The target was the CBM6 domain of a putative beta-glucuronidase from Formosa agariphila.

Target sequence (residues named without a prefix): VDISAEEGVLTGAAKPSREAHRFKGSGFVDFKGGEGSITWYQENDGEPGDYSIRFRYMHNNHGKLHPMKLYVNDEYVRTIEFEPTGGWEKEWKFVPTIIVLQSGANNIKLETTGESGPFIDELFID

Starting antibody Fv (heavy chain H: and light chain L:, each numbered sequentially): VH: QVQLVQSGAEVKKPGASVKVSCKAFGYTFTDYGMHWVRQAPGQGLEWVGWIGRNGSRTRYAQKFQGRVTMTRDTSISTAYMELSRLRSDDTAVYYCARLNAGQYLRFDSWGQGTMVTVSS VL: DIQMTQSPSSVSASVGDRVTIACQASQYIDDYLNWYQQRPGKAPQLLIYKASTLYSGVPSRFSGSGSGTDFTLTINSLQPEDFATYYCQQATDLSTTFGGGTKLEIK

In silico complex, binder last:
């Protein structure tokens, strides 16, 4: 399941943008050098348990990892590091990770940790 | 320190079932999923499947669908793999492997392996 | 399923040699590829993850490279303990696959 980040609930400095190439859907989220969050609300029609997910992202801030806290259903899971993708125009990459979902309604949040965030385009849930 | 200790070698006839155990030490069992990998004599590693942290989700390689069941008992920190309708080409060493809890997926700890021999 | 193809299936070499082992994915996997070493009679051990990151305690004579579909493990200045079988593994999600292995034998 592919879920656009800019269609999630955005807080703080997080804003929709279309000012890059090869994003999916209607746009992506730009943190604009500030702090904020993206929350996806997703129904899980499958069984509860471990799921593979991926974040589609881009940044080229050399020496930066833009760590973001990952929460699922309001519980901290881990901090995700985003290595530079090699460009700002079309160099989108995926960061895979594992989360636990319940059946039915879930929320999945990425939140900045003082170093802003990359462009975030999509969340994939396998 | 992390350690995975597997049950002992098994000799089975074709058509039987085997259940291999993998007991975990040195970490919080419920924070990690478990994978199973087998290796026939003289052959490479073959992924069998995984079981999630809470045991409610499993996924098996297509060739094992319908013949393998993975379970876990969190009260004794033990994972299990049961393979049914055994054939001679199921003869292999079966390993449990812990998936790391971090962002970059990898098997950072392995059991010692359990030899399962299927012979008539 | 993502298929992983290793080559060669075996190689003979001497202590001190440089050996290169190839791994190819059937689909783009970025750099989410791991390498494992298996000594005879032992369980596999993690050597390299994320294509090029050495796991803790792994000697610097091991290196990995590649991205996308084509990956290489290089062993510089082989040591006696390096004669083993090496496996690549794609690690893009919970379902994973291994290459067929490369057996490194003493010449």
């Amino acid at each position: 399941v592919d879920i656009s980040a800019e269609e999630g609930v955005l807080t703080g400095a997080a804003k929709p943008s279309r000012e890059a190439h090869r994003f999916k859907g209607s746009g992506f989220v730009d943190f604009k050098g500030g702090e904020g969050s993206i929350t996806w609300y997703q129904e899980n029609d499958g069984e509860p348990g471990d799921y593979s997910i991926r974040f589609r992202y881009m940044h080229n801030n050399h020496g930066k990892l833009h760590p973001m806290k990952l929460y699922v259903n309001d519980e901290y899971v881990r901090t995700i590091e985003f290595e530079p993708t090699g460009g700002w125009e079309k160099e989108w990459k995926f960061v895979p990770t594992i989360i636990v979902l319940q059946s039915g309604a879930n929320n999945i949040k990425l939140e900045t940790t003082g170093e802003s965030g990359p462009f975030i385009d999509e969340l994939f849930i396998d | 320190q992390v350690q995975l200790v597997q049950s002992g070698a098994e000799v089975k006839k074709p058509g039987a079932s085997v259940k291999v155990s993998c007991k975990a030490f040195g970490y919080t069992f419920t924070d990690y999923g478990m994978h199973w990998v087998r290796q026939a004599p003289g052959q490479g590693l073959e992924w069998v499947g995984w079981i999630g942290r809470n045991g409610s989700r499993t996924r098996y390689a297509q060739k094992f669908q319908g013949r393998v069941t993975m379970t876990r008992d969190t009260s004794i920190s033990t994972a299990y793999m049961e393979l049914s309708r055994l054939r001679s080409d199921d003869t292999a060493v079966y390993y449990c492997a812990r998936l790391n809890a971090g962002q970059y997926l990898r098997f950072d700890s392995w059991g010692q392996g359990t030899m399962v021999t299927v012979s008539s | 399923d993502i298929q992983m193809t290793q080559s060669p299936s075996s190689v003979s070499a001497s202590v001190g040699d440089r050996v290169t082992i190839a791994c190819q994915a059937s689909q783009y996997i970025d750099d989410y590829l791991n390498w494992y070493q298996q000594r005879p009679g032992k369980a596999p051990q993690l050597l390299i993850y994320k294509a090029s990151t050495l796991y803790s305690g792994v000697p610097s004579r091991f290196s990995g490279s590649g991205s996308g579909t084509d990956f290489t493990l290089t062993i510089n200045s082989l040591q006696p303990e390096d004669f083993a079988t090496y496996y690549c593994q794609q690690a893009t999600d919970l379902s994973t696959t291994f290459g067929g292995g490369t057996k490194l034998e003493i010449k």

All structures and binding effects described here were predicted by computation, and none was measured in an experiment.

The first variant, L:Leu94His, had lower predicted affinity than the starting design and was dropped. In CDR-L3, the leucine had rested against the target's Ile98. Histidine kept that contact, reached Tyr51 and hydrogen-bonded to Ser52, while H:Gln103 lost its contact with Ile80. Placing a polar ring beside hydrophobic Ile98 may have cost more than the new hydrogen bond repaid.

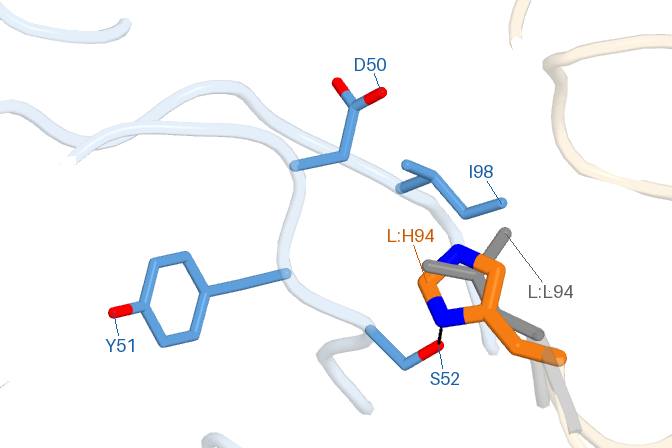
L:Leu94His is shown with Asp50, Tyr51, Ser52 and Ile98, with the old side chain in gray, the new one in orange and target residues in blue. The close-ups each come from a single predicted structure, whose polar contacts are dashed; the text follows the consensus of the predictions, so the two can differ.

With H:Ser56Asn + H:Arg57Leu in CDR-H2, predicted affinity was far lower, and the pair was discarded. H:Ser56 had hydrogen-bonded to the backbone of Pro48, while H:Arg57 had lain along Pro48, Gly49 and Tyr51 and bonded to the backbone of Asp50. A leucine side chain has neither arginine's reach nor its hydrogen-bond donors, which may have mattered. However, the variant could not be placed reliably on the target, and the effects of the two changes could not be separated.

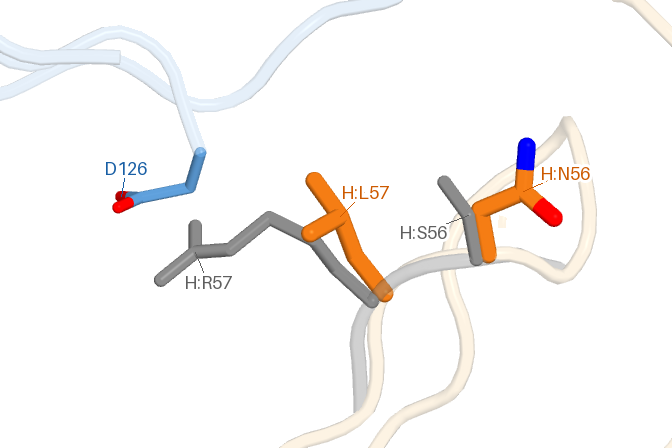
H:Ser56Asn + H:Arg57Leu is shown with the target's Asp126, the old binder superimposed on the new.

H:Arg53Phe + H:Arg57Tyr also gave far lower predicted affinity, so the starting design remained the parent sequence. H:Arg53 had held Asp50 through a salt bridge and a backbone hydrogen bond. With aromatic rings replacing both arginines, no dependable binding arrangement emerged. A plausible reading is that this acidic part of the target suited flexible, positively charged side chains better than rigid, neutral ones.

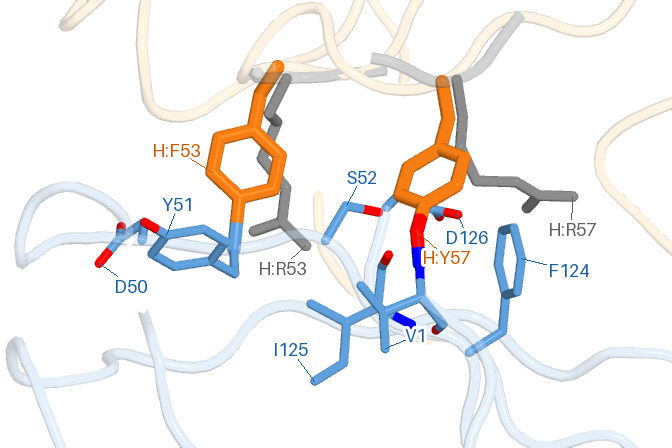
H:Arg53Phe + H:Arg57Tyr is shown in an overlay of the old and new binders, with target residues including Asp50, Tyr51, Ser52 and Asp126.

Predicted affinity was slightly higher with H:Leu99Phe, which became part of the parent sequence. The CDR-H3 leucine had made no lasting contact with the target, whereas the larger phenylalanine reached Ile98. H:Ala101 also settled against Ile98 as H:Leu105 eased away, H:Arg57 gained a hydrogen bond to the backbone of Asp126, and H:Arg53 no longer sat close to the like-charged Arg78. Better cover of the hydrophobic Ile98 may explain the small gain, though these other shifts could have contributed.

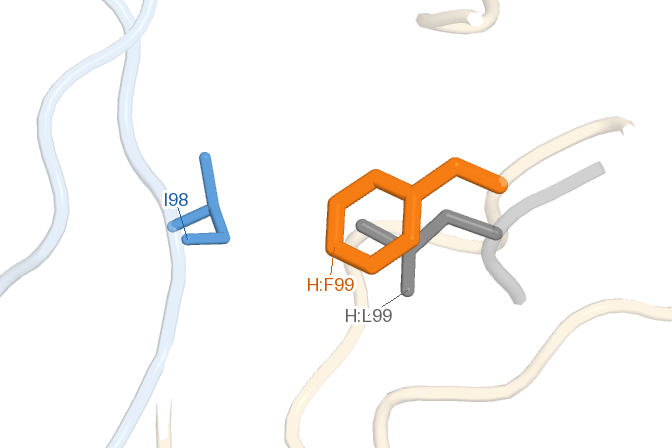
H:Leu99Phe is shown with the target's Ile98.

L:Tyr55Gln, in CDR-L2, lowered predicted affinity slightly and was not kept. Neither residue touched the target consistently, so any effect was probably indirect. H:Phe99 lost Ile98, H:Asn54 lost a hydrogen bond to the Pro48 backbone, and H:Arg53 moved near Arg78 again, although the CDR-H3 backbone gained hydrogen bonds to Thr97. The tyrosine may have helped support the loops that did make contact.

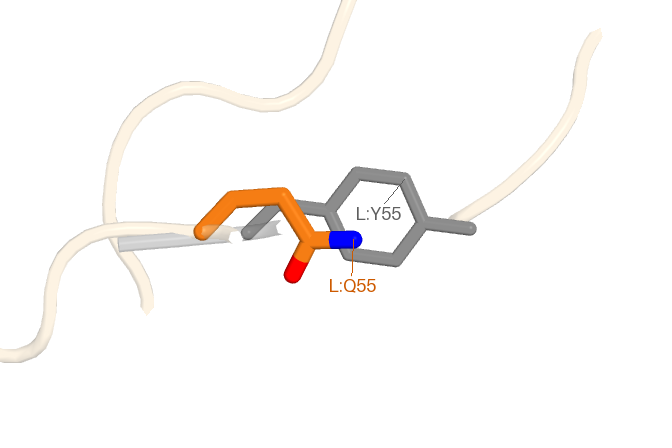
L:Tyr55Gln is shown, with no target residue near enough to be drawn.

L:Leu94Thr left predicted affinity about the same, and the parent sequence kept its leucine. That side chain had lain against Ser52 and Ile98, while the shorter threonine only grazed Ile98. Elsewhere, H:Gln103 regained Ile80, perhaps in compensation. Taken with the histidine variant, this suggested that the position could accept a small polar residue more easily than a bulky one.

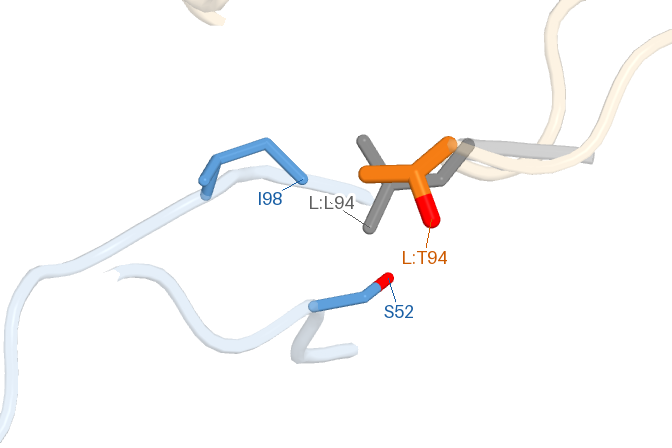
L:Leu94Thr is shown with the target's Ser52 and Ile98.

Predicted affinity was essentially unchanged by H:Ala101Pro, which was not adopted. The CDR-H3 alanine had touched Ile98 and made a backbone hydrogen bond to Arg78. Proline kept the bond, gave up Ile98 and added a backbone hydrogen bond to Thr97. Proline has no amide hydrogen to donate, but its carbonyl can still accept hydrogen bonds, and here the gains and losses seemed to balance.

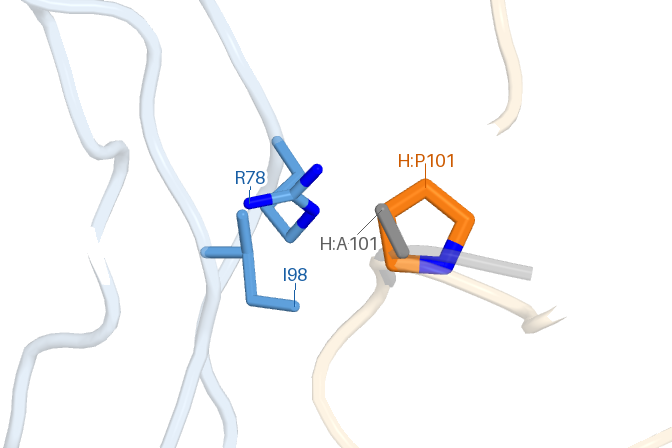
H:Ala101Pro is shown with the target's Arg78 and Ile98.

The variant L:Thr92Ile had lower predicted affinity and was set aside. In CDR-L3, threonine had only brushed Pro96, and isoleucine made fuller contact with its nonpolar ring. Across the interface, however, H:Arg59 lost its salt bridge to Asp126, H:Asn54 and H:Arg57 lost their hydrogen bonds to the backbones of Pro48 and Asp126, and H:Arg53 approached Arg78. A better local fit may thus have come at the expense of the heavy chain's contacts.

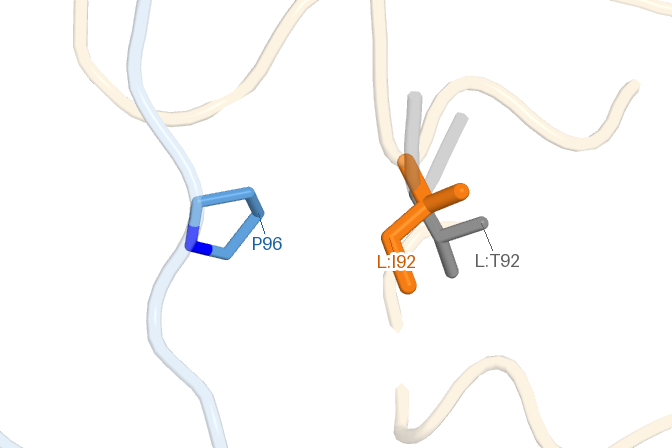
L:Thr92Ile is shown with the target's Pro96.

L:Tyr32Trp made predicted affinity far lower, and tyrosine was retained. Both rings sat against Pro96, so the direct contact of this CDR-L1 residue did not explain the size of the drop. Elsewhere, H:Phe99 left Ile98, and CDR-H2 lost hydrogen bonds to Pro48 and Asp126. The larger indole may have disturbed how the antibody sat on the target, although similar losses accompanied much milder outcomes in other variants.

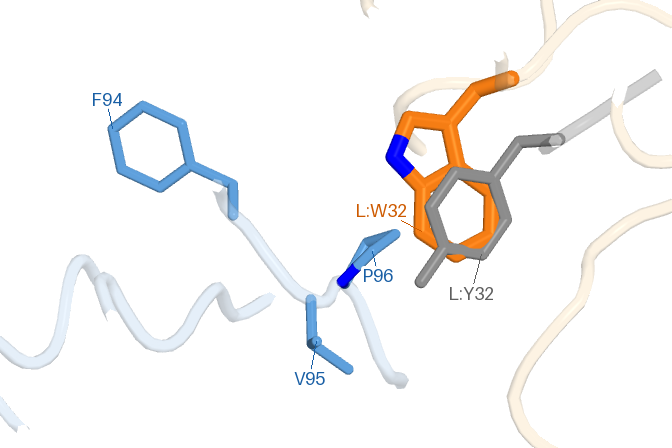
L:Tyr32Trp is shown with the target's Phe94, Val95 and Pro96.

For H:Asn54Met + H:Arg59Ala, predicted affinity stayed about level, and the parent sequence stood. Methionine traded the asparagine's hydrogen bond to the Pro48 backbone for packing against Pro48 and Gly49. Alanine removed the salt bridge to Asp126 and made no regular contact of its own. Either the new packing offset the losses, or these polar contacts had contributed little, as often happens when water competes for the same groups.

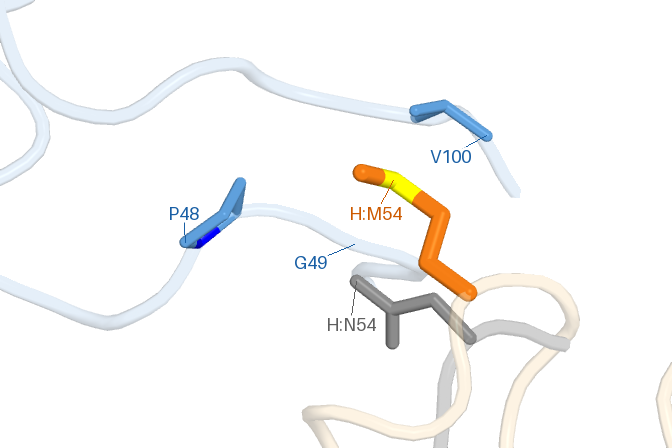
H:Asn54Met is shown with the target's Pro48, Gly49 and Val100.

H:Trp50Arg resulted in lower predicted affinity and was rejected. The CDR-H2 tryptophan had pressed against the target's Asp50, and arginine formed a salt bridge with it instead. Asp50 already had a partner in H:Arg53, however, which now lost its packing and backbone hydrogen bond there. The added arginine may have competed with the existing one while removing a broad aromatic surface that helped shape the site.

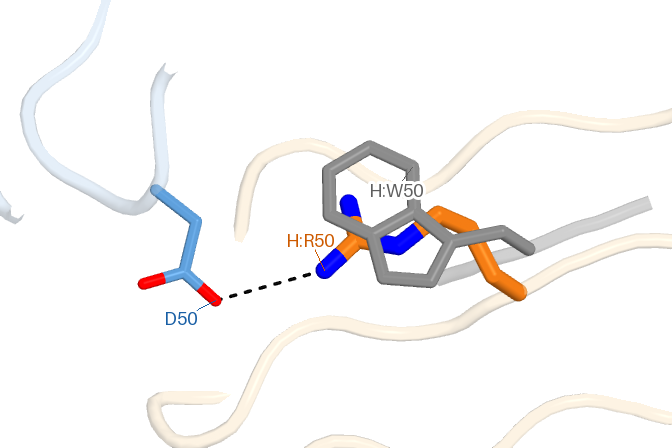
H:Trp50Arg is shown with the target's Asp50.

Predicted affinity was lower for H:Asn54Ser + H:Leu105Ala, and neither change was carried forward. Serine only skimmed Pro48 and Gly49, without the asparagine's hydrogen bond, and alanine lost the light contact that H:Leu105 in CDR-H3 had made with Ile98. H:Arg53 also stopped packing against Asp50. Shortening both side chains probably loosened the fit, but the loss could not be assigned to either alone.

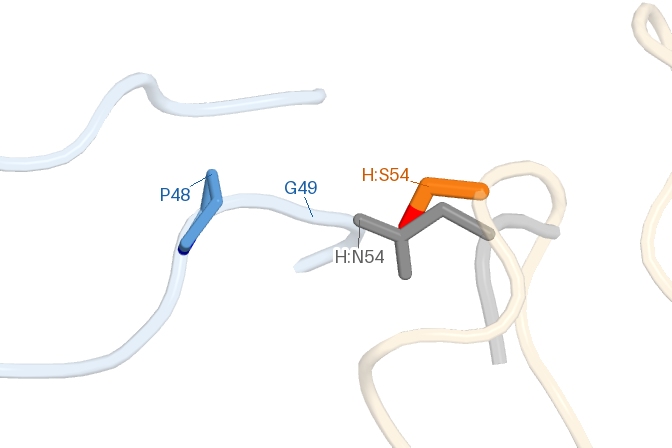
H:Asn54Ser is shown with the target's Pro48 and Gly49.

H:Arg106Tyr + L:Thr92Ile gave higher predicted affinity, and both changes entered the parent sequence. L:Ile92 again lay against Pro96, while neither arginine nor tyrosine at H:106 in CDR-H3 made a persistent target contact. H:Gln103 gained Ile80, H:Arg53 gained Val100, and H:Leu105 took over Ile98 from H:Phe99 and H:Ala101.

Because L:Thr92Ile alone had lowered predicted affinity from the same parent sequence, H:Arg106Tyr made the difference, at least with the isoleucine present. It may have done so by reshaping CDR-H3 so that neighboring side chains met the target better.

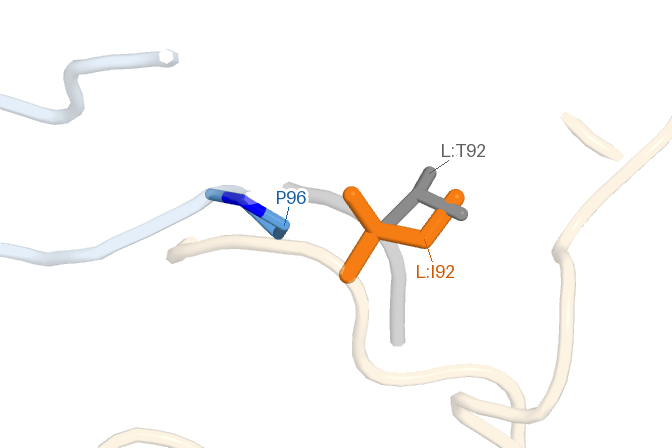
L:Thr92Ile is shown in the paired variant with the target's Pro96.

With L:Asp31Ser, predicted affinity was higher, and this change was also kept. Neither residue at this CDR-L1 position held a steady contact with the target, so the contacts offered no direct explanation. In the starting design, though, L:Asp31 had sat near Glu83. Charges act over longer distances than packing does, and a neutral serine may have relieved some remaining repulsion.

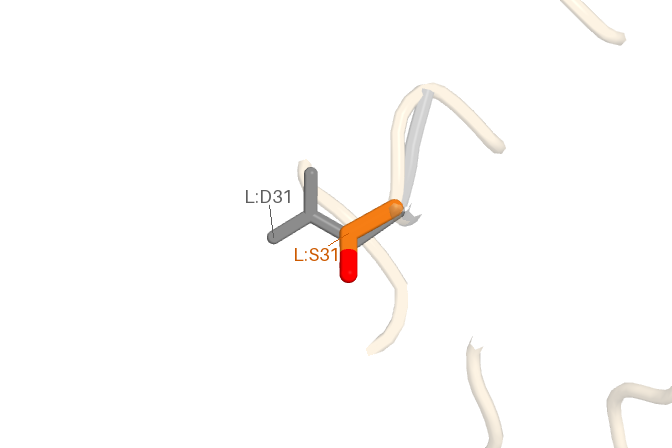
L:Asp31Ser is shown, with no target residue near enough to be drawn.

H:Arg57Phe + L:Tyr32Val produced far lower predicted affinity and was discarded. The arginine had contacted Gly49 and Tyr51 and hydrogen-bonded to the Asp50 backbone, and the tyrosine had covered Pro96. The modelled placement of the variant was too uncertain to reveal new contacts. Phenylalanine's side chain cannot donate a hydrogen bond and valine offers much less surface than tyrosine, so either change, or both, could have been responsible.

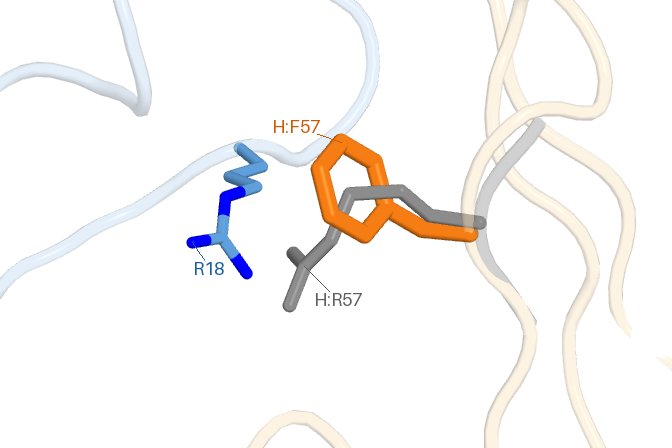
H:Arg57Phe is shown with the target's Arg18, the old binder superimposed on the new.

Repeated on the updated parent sequence, H:Ala101Pro gave lower predicted affinity, and alanine stayed. The backbone hydrogen bond to Arg78 survived, but this time no bond to Thr97 appeared. L:Ile92 lost Pro96 and H:Arg53 drew near Arg78, although L:Tyr32 gained a hydrogen bond to the Phe94 backbone. Proline's rigidity, tolerated earlier, may have suited CDR-H3 less well once its surroundings had changed.

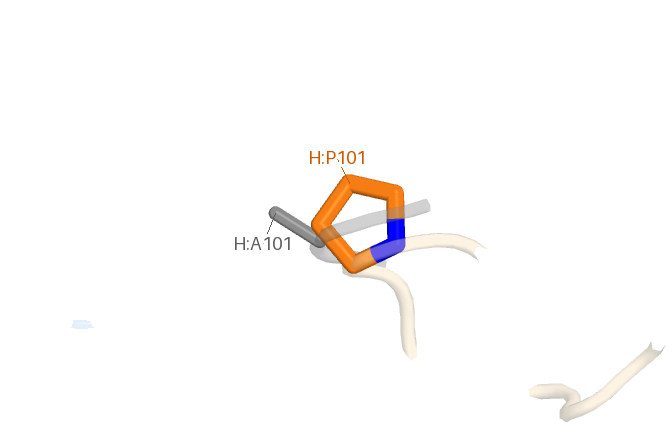
H:Ala101Pro is shown, with no target residue near enough to be drawn.

The best design overall carried H:Leu99Phe + H:Arg106Tyr + L:Asp31Ser + L:Thr92Ile. Its predicted affinity was far higher than that of the starting design, and its interface was modelled with confidence.

Final sequence: VH: QVQLVQSGAEVKKPGASVKVSCKAFGYTFTDYGMHWVRQAPGQGLEWVGWIGRNGSRTRYAQKFQGRVTMTRDTSISTAYMELSRLRSDDTAVYYCARFNAGQYLYFDSWGQGTMVTVSS VL: DIQMTQSPSSVSASVGDRVTIACQASQYIDSYLNWYQQRPGKAPQLLIYKASTLYSGVPSRFSGSGSGTDFTLTINSLQPEDFATYYCQQAIDLSTTFGGGTKLEIK

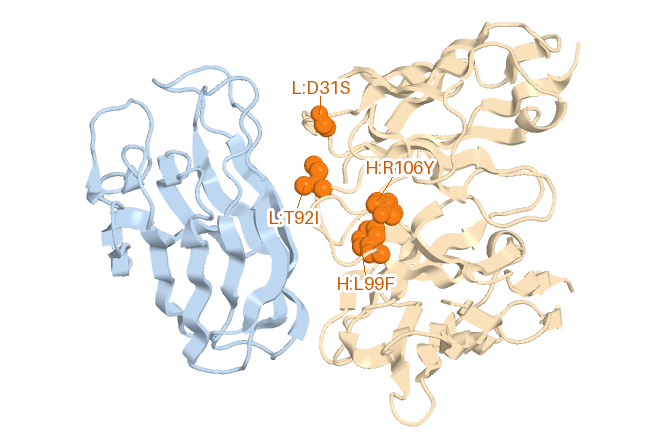
The whole final complex is shown with the target in pale blue, the binder in pale orange and the side chains that differ from the start as orange spheres.

The predictions favored a binder that held the target's Pro48 to Tyr51 stretch with CDR-H2: an aromatic H:Trp50 and a positive H:Arg53 at Asp50, a small hydrogen-bonding H:Ser56 at Pro48, and a long H:Arg57 along the backbone. Every variant that replaced H:Arg57 had far lower predicted affinity, although it was never changed alone.

On the target's strands, the favored design covered Pro96 with L:Tyr32 and L:Ile92, the latter succeeding only alongside H:Tyr106. It met Ile98 with the nonpolar H:Leu105 and L:Leu94, though threonine was tolerated at L:94. H:Gln103 lay across Ile80 and Val95 while bonding to the Glu81 backbone, and the H:Ala101 backbone bonded to Arg78. Further polar contacts joined L:Lys50 to Glu83, L:Tyr28 to Lys93, L:Asp93 to Ser52 and the apparently replaceable H:Arg59 to Asp126. Outside the final contacts, the predictions preferred aromatic residues at H:99 and H:106 and a neutral serine at L:31.

The predictions disfavored tryptophan at L:32, histidine at L:94, arginine at H:50, shortening H:54 and H:105 together, proline at H:101 in the final background and, mildly, glutamine at L:55. A new hydrogen bond, salt bridge or hydrophobic contact was not enough to ensure higher predicted affinity, and each had to be weighed against what shifted elsewhere in the interface.